Student: How does a small protein grip a surface where acidic, basic and greasy side chains sit close together? My target is the BRCT domain of zebrafish chromodomain-helicase-DNA-binding protein 1-like.

Target: GLADFMRGVHVYFYNMAATEKKKLTRYLITYDGDEEDLMSSHVTHIVGEVESPVHKQELQDLLHQYPQALLVKKNWLESCFASQRKVSVSKYVI

Starting binder, 77 residues: ETKEEVLRKIQKLVNAIKGEPDLTDEEIIMFAARLVVLRRRYKKALGLKVSEAEDNRGEEDVKEEVEEILEEFEEEQ

Predicted complex (target, then binder):
């Protein structure tokens, strides 16, 4: 059967270059995850980079509004794909 | 899962693959296999039957099905 270890993972990308987002998206969907165009209660993970106080405040506001979502580094996705399994988020939570 | 959700996944995967110059043969086959599975899920979401024989198609049939899927979704874009 096809690898589906990202099933149930709904990613909203924050502040990510289009080329990197495109790359991560093809593997995410290939492993049965979902990419979400809009932040919503369906999002399980916000994947992004915090490069400024404005980004930090925006992400804090998003996490306040959507407390069930986890803010993680893109390296979490990269590790999942390299390991061919859904690895723990704990080292990647921002 | 709704037909709209499955269609969106198909469109996003196709768009994420198109124009990429450095994909390996292994990656192409893997992406194509997922597209085949998504097309079957889309048929099920439409209320169409997917036979057990269809679910067990060999790799030769995967290439043909991928071409049909890509043509179908390019026309909708």
């Amino acid at each position: 059967g096809l690898a589906d270890f990202m099933r149930g993972v709904h990613v909203y990308f924050y502040n990510m270059a289009a080329t990197e987002k495109k790359k991560l998206t093809r593997y995410l969907i290939t492993y049965d995850g979902d990419e979400e165009d809009l932040m919503s209660s369906h999002v399980t993970h916000i994947v992004g980079e915090v490069e400024s106080p404005v980004h930090k405040q925006e992400l804090q506001d998003l996490l306040h509004q959507y407390p069930q979502a986890l803010l993680v580094k893109k390296n979490w996705l990269e590790s999942c794909f390299a390991s061919q399994r859904k690895v723990s988020v704990s080292k990647y939570v921002i | 899962e709704t037909k709209e959700e499955v269609l969106r996944k198909i469109q996003k995967l196709v768009n994420a693959i198109k124009g990429e110059p450095d994909l390996t043969d292994e990656e192409i086959i893997m992406f194509a296999a997922r597209l085949v599975v998504l097309r079957r899920r889309y048929k099920k979401a439409l209320g169409l039957k997917v036979s057990e024989a269809e679910d067990n198609r060999g790799e030769e049939d995967v290439k043909e099905e991928v071409e049909e899927i890509l043509e179908e979704f390019e026309e909708e874009q």

Tutor: It must pair the charges while sheltering the nonpolar patches from water. Every structure and outcome here is a computed prediction, not a laboratory measurement. Each candidate is compared with the parent, the best design so far.

Student: Is predicted binding better or worse with L13I/M30Y/R34N?

Tutor: Far worse, with no reliable placement on the target. In the parent, first-helix L13 rests against target R26 and I29. On the second helix, M30 covers target Y27, T30 and Y31, while R34 hydrogen-bonds to the backbone of target A3 and T30. Asparagine probably cannot reach as far.

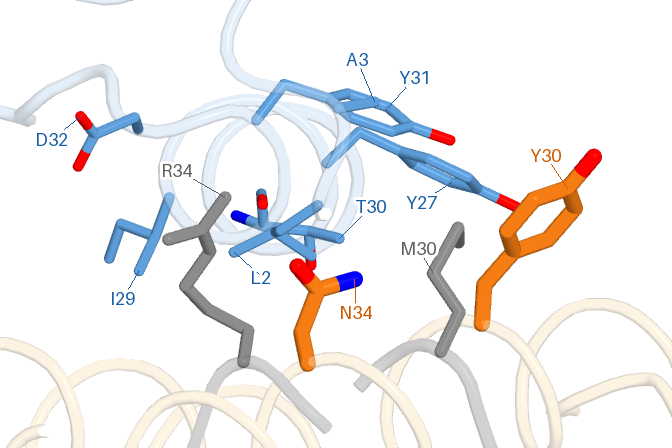
R34N and M30Y near target L2, Y27, T30 and Y31, with old side chains gray, new ones orange and target residues blue. Each close-up shows one of several predicted models, with close polar atoms joined by dashes; the text follows the consensus of the predictions, so the two can differ.

Student: Is K12F/A33K/L35I/K63R expected to outperform the parent?

Tutor: No, it underperforms. First-helix K12 forms salt bridges with target E35 and D37; phenylalanine instead lies against target K22, T25, R26 and I29. Binder K9 also loses contacts. Position 33 still touches target L2, while 35 and 63 make no lasting contact.

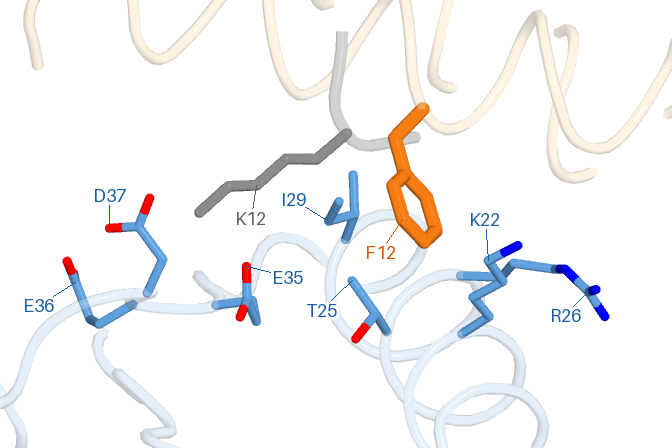
K12F with target R26, I29, E35 and D37.

Student: I only want predicted improvements. Does K12Y/L13N/A33T/R34L qualify?

Tutor: It doesn't; modelled binding drops sharply and the pose is uncertain. Leucine cannot supply R34's hydrogen bonds, and asparagine puts a polar group beside greasy target I29. Either could hurt.

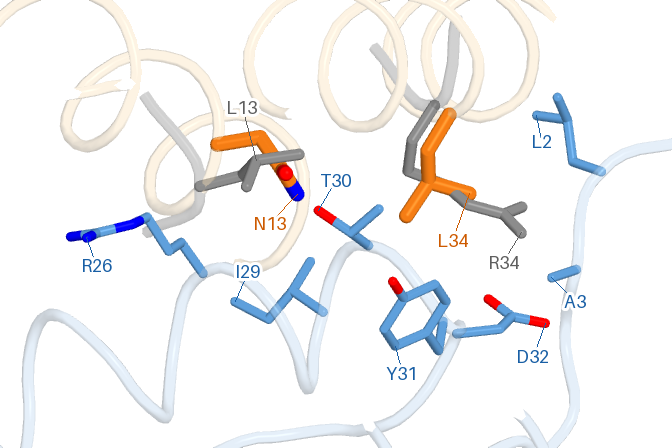
R34L and L13N overlaid on the parent's pose, near target L2, I29 and T30.

Student: How would you rate A16S/E20P/F31Y?

Tutor: Very harmful, the predictions suggest. Serine keeps A16's contacts with target R26, but proline removes loop residue E20's salt bridges to target K22 and R26. Tyrosine at 31 loses target Y27. New backbone hydrogen bonds from the loop apparently don't compensate.

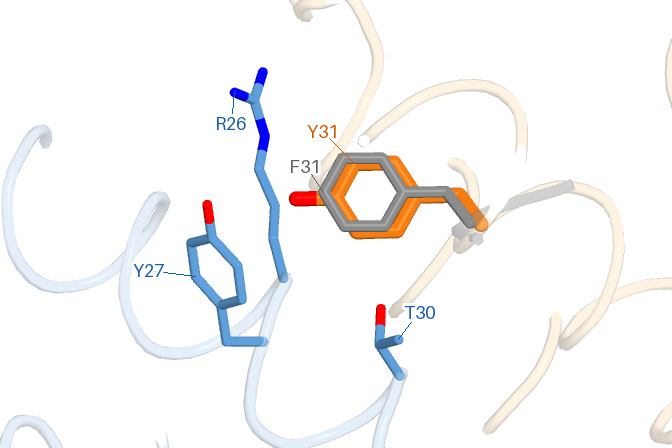
F31Y with target R26, Y27 and T30.

Student: Would K18P/E20Y/L23F be a gain or a loss?

Tutor: A large predicted loss, without a trustworthy pose. E20's charge disappears again, and proline may distort the first helix's end, where K18's backbone hydrogen-bonds to target K22.

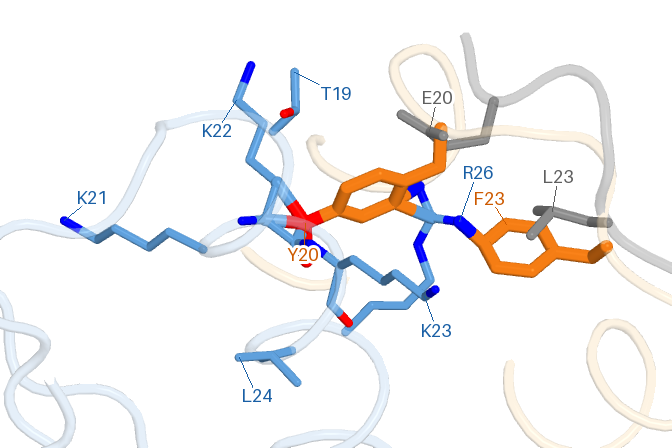
E20Y and L23F near target K22 and R26.

Student: Briefly, what does K12G/L13F/R34H/R41E do?

Tutor: It severely erodes predicted binding, leaving the placement unresolved. Second-helix R41 pairs with target D32, which glutamate would likely repel. K12's salt bridges and R34's long reach go too, so the blame cannot be pinned down.

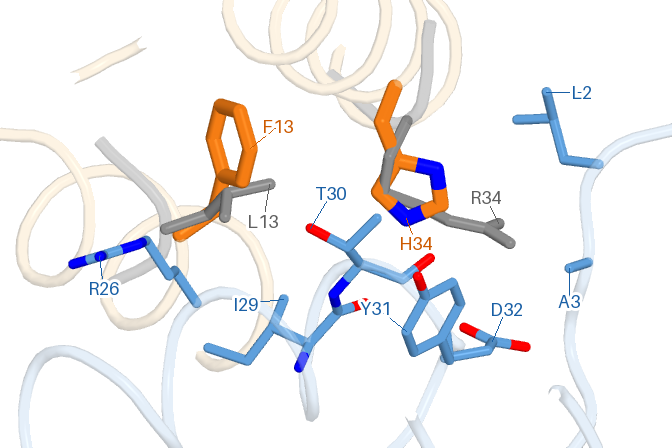
R34H and L13F overlaid on the parent's pose, near target I29, T30 and D32.

Student: Better or worse with L13R/N15D/E20Q/E27L?

Tutor: Much worse in the prediction, with no dependable pose. Arginine at 13 would put positive charge beside target R26 just as glutamine removes E20's negative one. Leucine also cannot keep binder E27's hydrogen bond to target Y27.

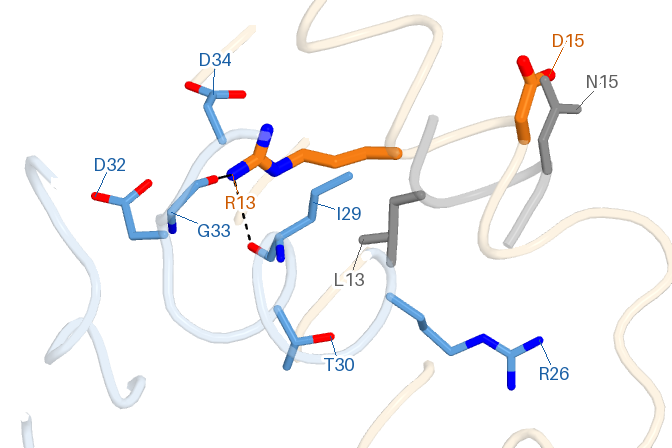
L13R and N15D near target R26 and I29.

Student: Does N15S/A33I/R34T/R41Y beat the parent?

Tutor: No, it is predicted to fall far short. Threonine at 34 still meets target L2 and T30 but loses the backbone hydrogen bonds, and tyrosine at 41 loses the bridge to target D32. Positions 15 and 33 keep their contacts, so I suspect the missing arginines.

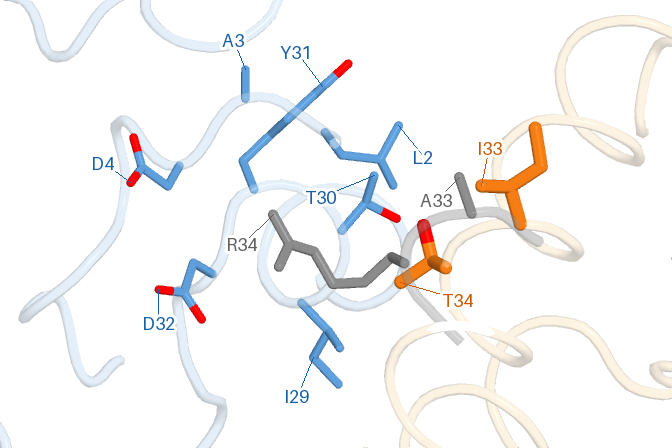
R34T and A33I with target L2, A3, T30 and D32.

Student: Does E5R/K12V/L23V/K44R qualify as an improvement?

Tutor: It does; predicted binding rises, making this the parent. First-helix position 5, previously without a lasting contact, now bridges to target D34 and E36. Valine at 12 trades lysine's salt bridges for packing against target R26 and I29. Contacts at 23 and 44 remain marginal or absent.

Student: But phenylalanine also touched those residues.

Tutor: Yes, and both candidates lose the same K9 contacts. Valine may fit better, or R5 may supply the gain; nothing separates the two.

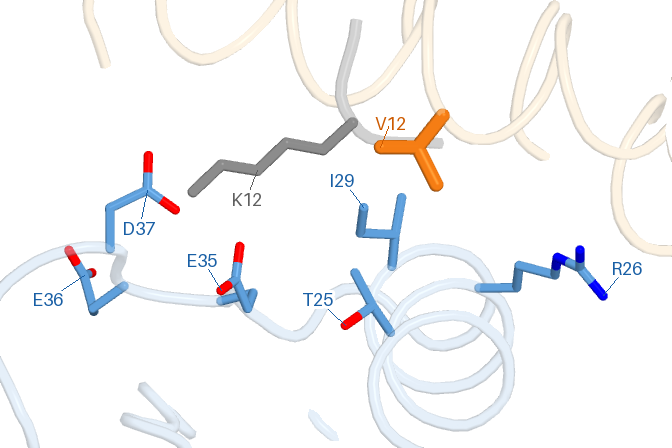
K12V with target R26, I29, E35 and D37.

Student: What is your rating of L13P/E20Y/E27D/F31D?

Tutor: Most likely very harmful; no convincing pose emerges. Proline probably disrupts the first helix, aspartate replaces F31's ring against target R26 and T30, and E20's salt bridges are forfeited.

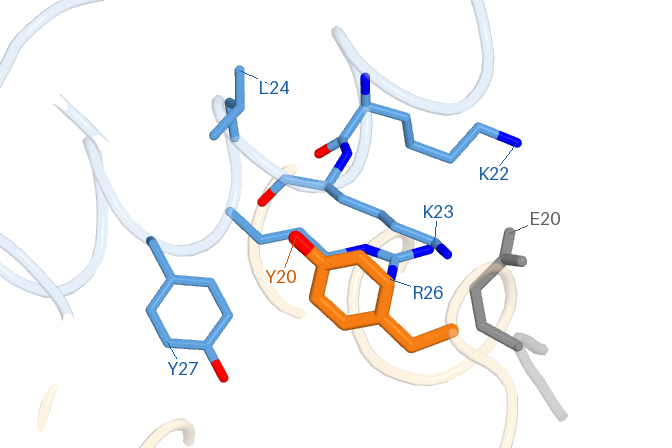
E20Y overlaid on the parent's pose, near target K22 and R26.

Student: Gain or loss for E1D/E20K/L38F?

Tutor: A heavy predicted loss. Lysine at 20 no longer engages target K22 or R26, plausibly through repulsion. Phenylalanine at 38 makes fuller contact with target I29, but binder R34 loses its bridge to target D32. Position 1 remains an acid near target D34.

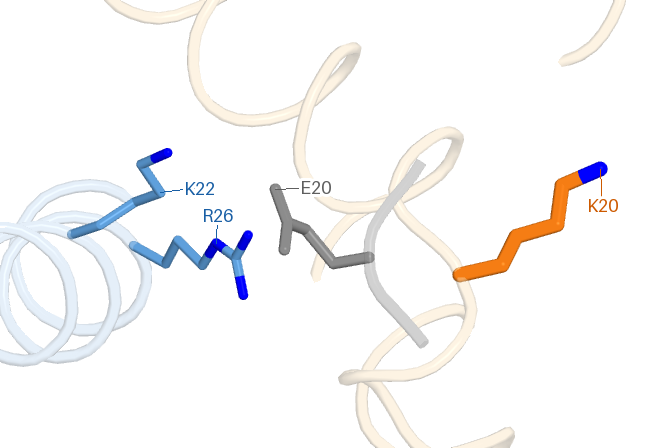
E20K with target K22 and R26.

Student: How does R5S/E20Y/E27M/R34E affect binding?

Tutor: It greatly weakens modelled binding, and the pose becomes doubtful. The salt bridges from R5 and E20 lose their binder charges, and glutamate at 34 would face target D32, another acid.

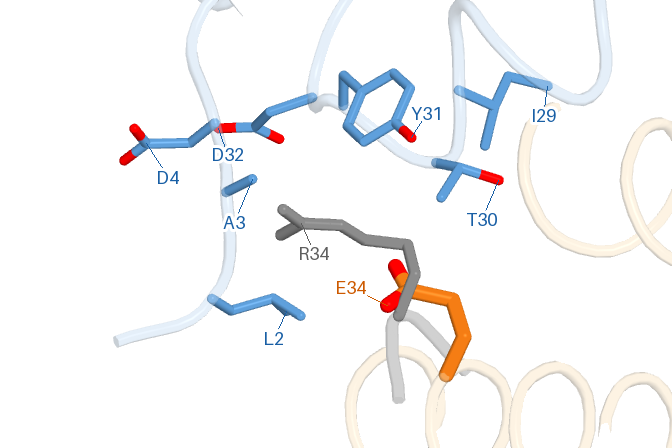
R34E overlaid on the parent's pose, near target T30 and D32.

Student: Is R8N/A16E/E20Y/E27Y better or worse?

Tutor: Far worse, as computed. Glutamate at 16 gains a bridge to target R26, but position 20 disengages, first-helix R8 gives up its bridges to target E35 and D37, and position 27 only grazes target Y27. The new pairing seems insufficient.

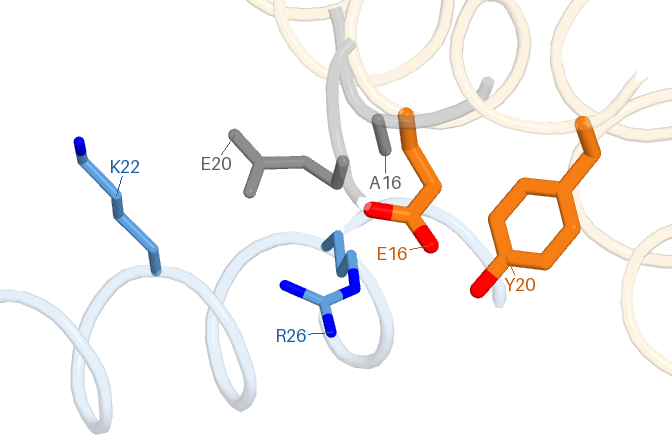
A16E and E20Y with target K22 and R26.

Student: Does A16G/I28K/E52P/Q77N outperform the parent?

Tutor: No, predicted performance is about level, so the parent stays. Glycine loosens position 16's contact with target R26, suggesting that alanine's methyl group contributes little. The other positions make no lasting contact.

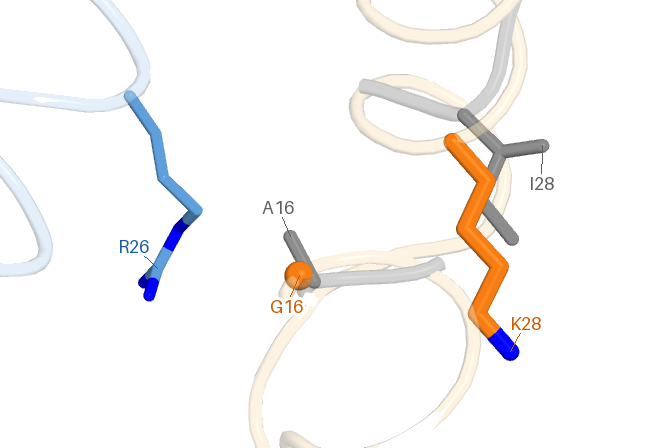
A16G and I28K with target R26.

Student: And does G19N/E20D/R57L qualify?

Tutor: It does; expected binding goes up, and it becomes the parent. Aspartate keeps the packing and salt bridge with target R26 but loses the bridge to target K22. Positions 19 and 57 have no lasting contact either way, so the contacts don't explain the gain.

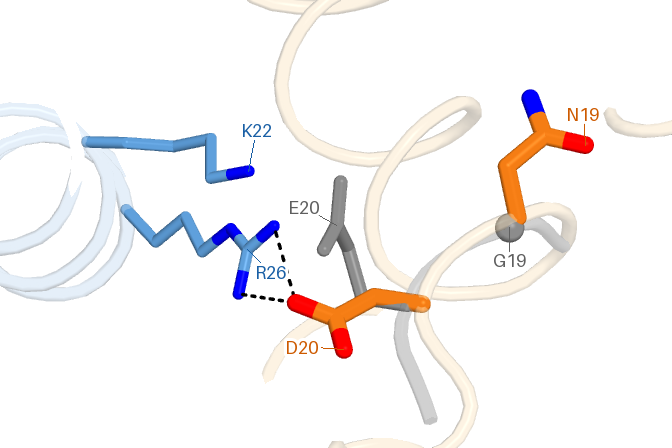
E20D and G19N with target K22 and R26.

Student: How do you rate D20G/F31K/A33I/R41F?

Tutor: Strongly harmful, by prediction, with no settled placement. The side chains that pair with target R26 and D32 vanish, and lysine at 31 would bring positive charge toward target R26.

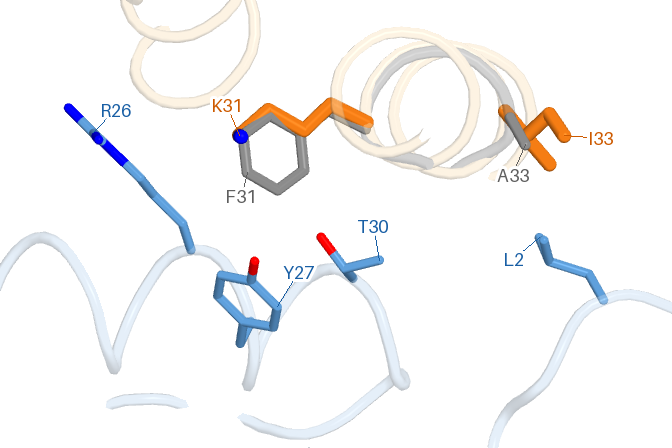
F31K and A33I overlaid on the parent's pose, near target L2, R26 and T30.

Student: Is A16H/D20Y/A33Q/R41N a gain or a loss?

Tutor: A large computed loss. Histidine hydrogen-bonds to target R26 and glutamine rests against target L2, but the salt bridges from 20 and 41 are gone. Neutral contacts appear to be poor substitutes.

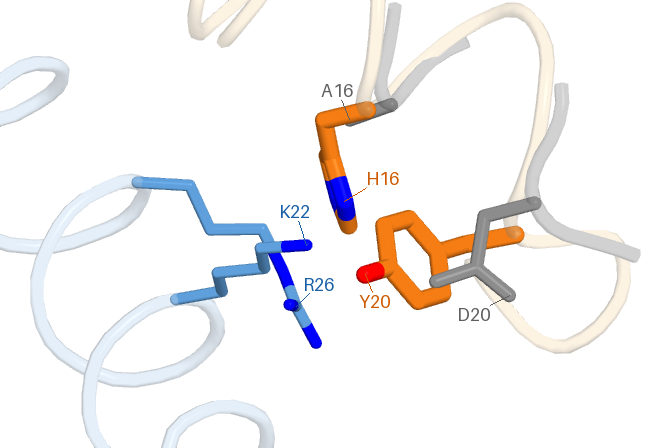
A16H and D20Y with target K22 and R26.

Student: Which design comes out best?

Tutor: The one combining E5R/K12V/L23V/K44R with G19N/E20D/R57L. It is predicted to bind better than the start, with a confidently modelled interface.

Its sequence: ETKERVLRKIQVLVNAIKNDPDVTDEEIIMFAARLVVLRRRYKRALGLKVSEAEDNLGEEDVKEEVEEILEEFEEEQ

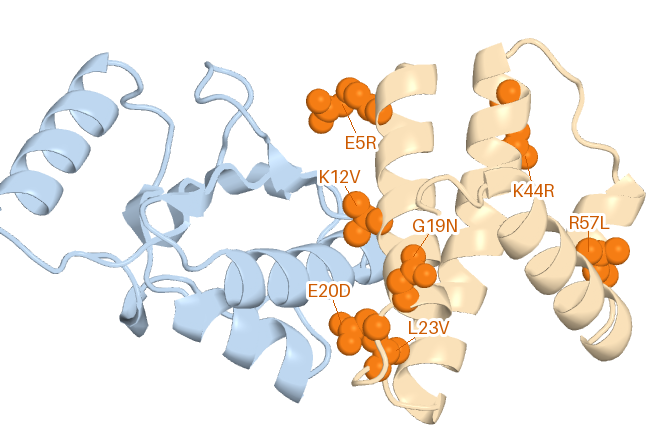
The final complex, target pale blue and binder pale orange, with side chains that differ from the start as orange spheres.

Student: What does this target want from a binder?

Tutor: The predictions favor a nonpolar center flanked by matched charges. Binder V12, L13, M30 and F31 cover the target helix from R26 to Y31, while V37 meets target L2 and E27 hydrogen-bonds to target Y27. Positive side chains at 5, 8 and 9 face the acidic target stretch from D34 to D37. Binder R34 and R41 pair with target D32, and R34 also reaches the target backbone. Position 20 favors an acid facing target R26.

They disfavor removing that acid, replacing L13, F31, R34 or R41, and trading salt bridges for bulky rings. Since every candidate carries several changes, each single-position preference remains an inference.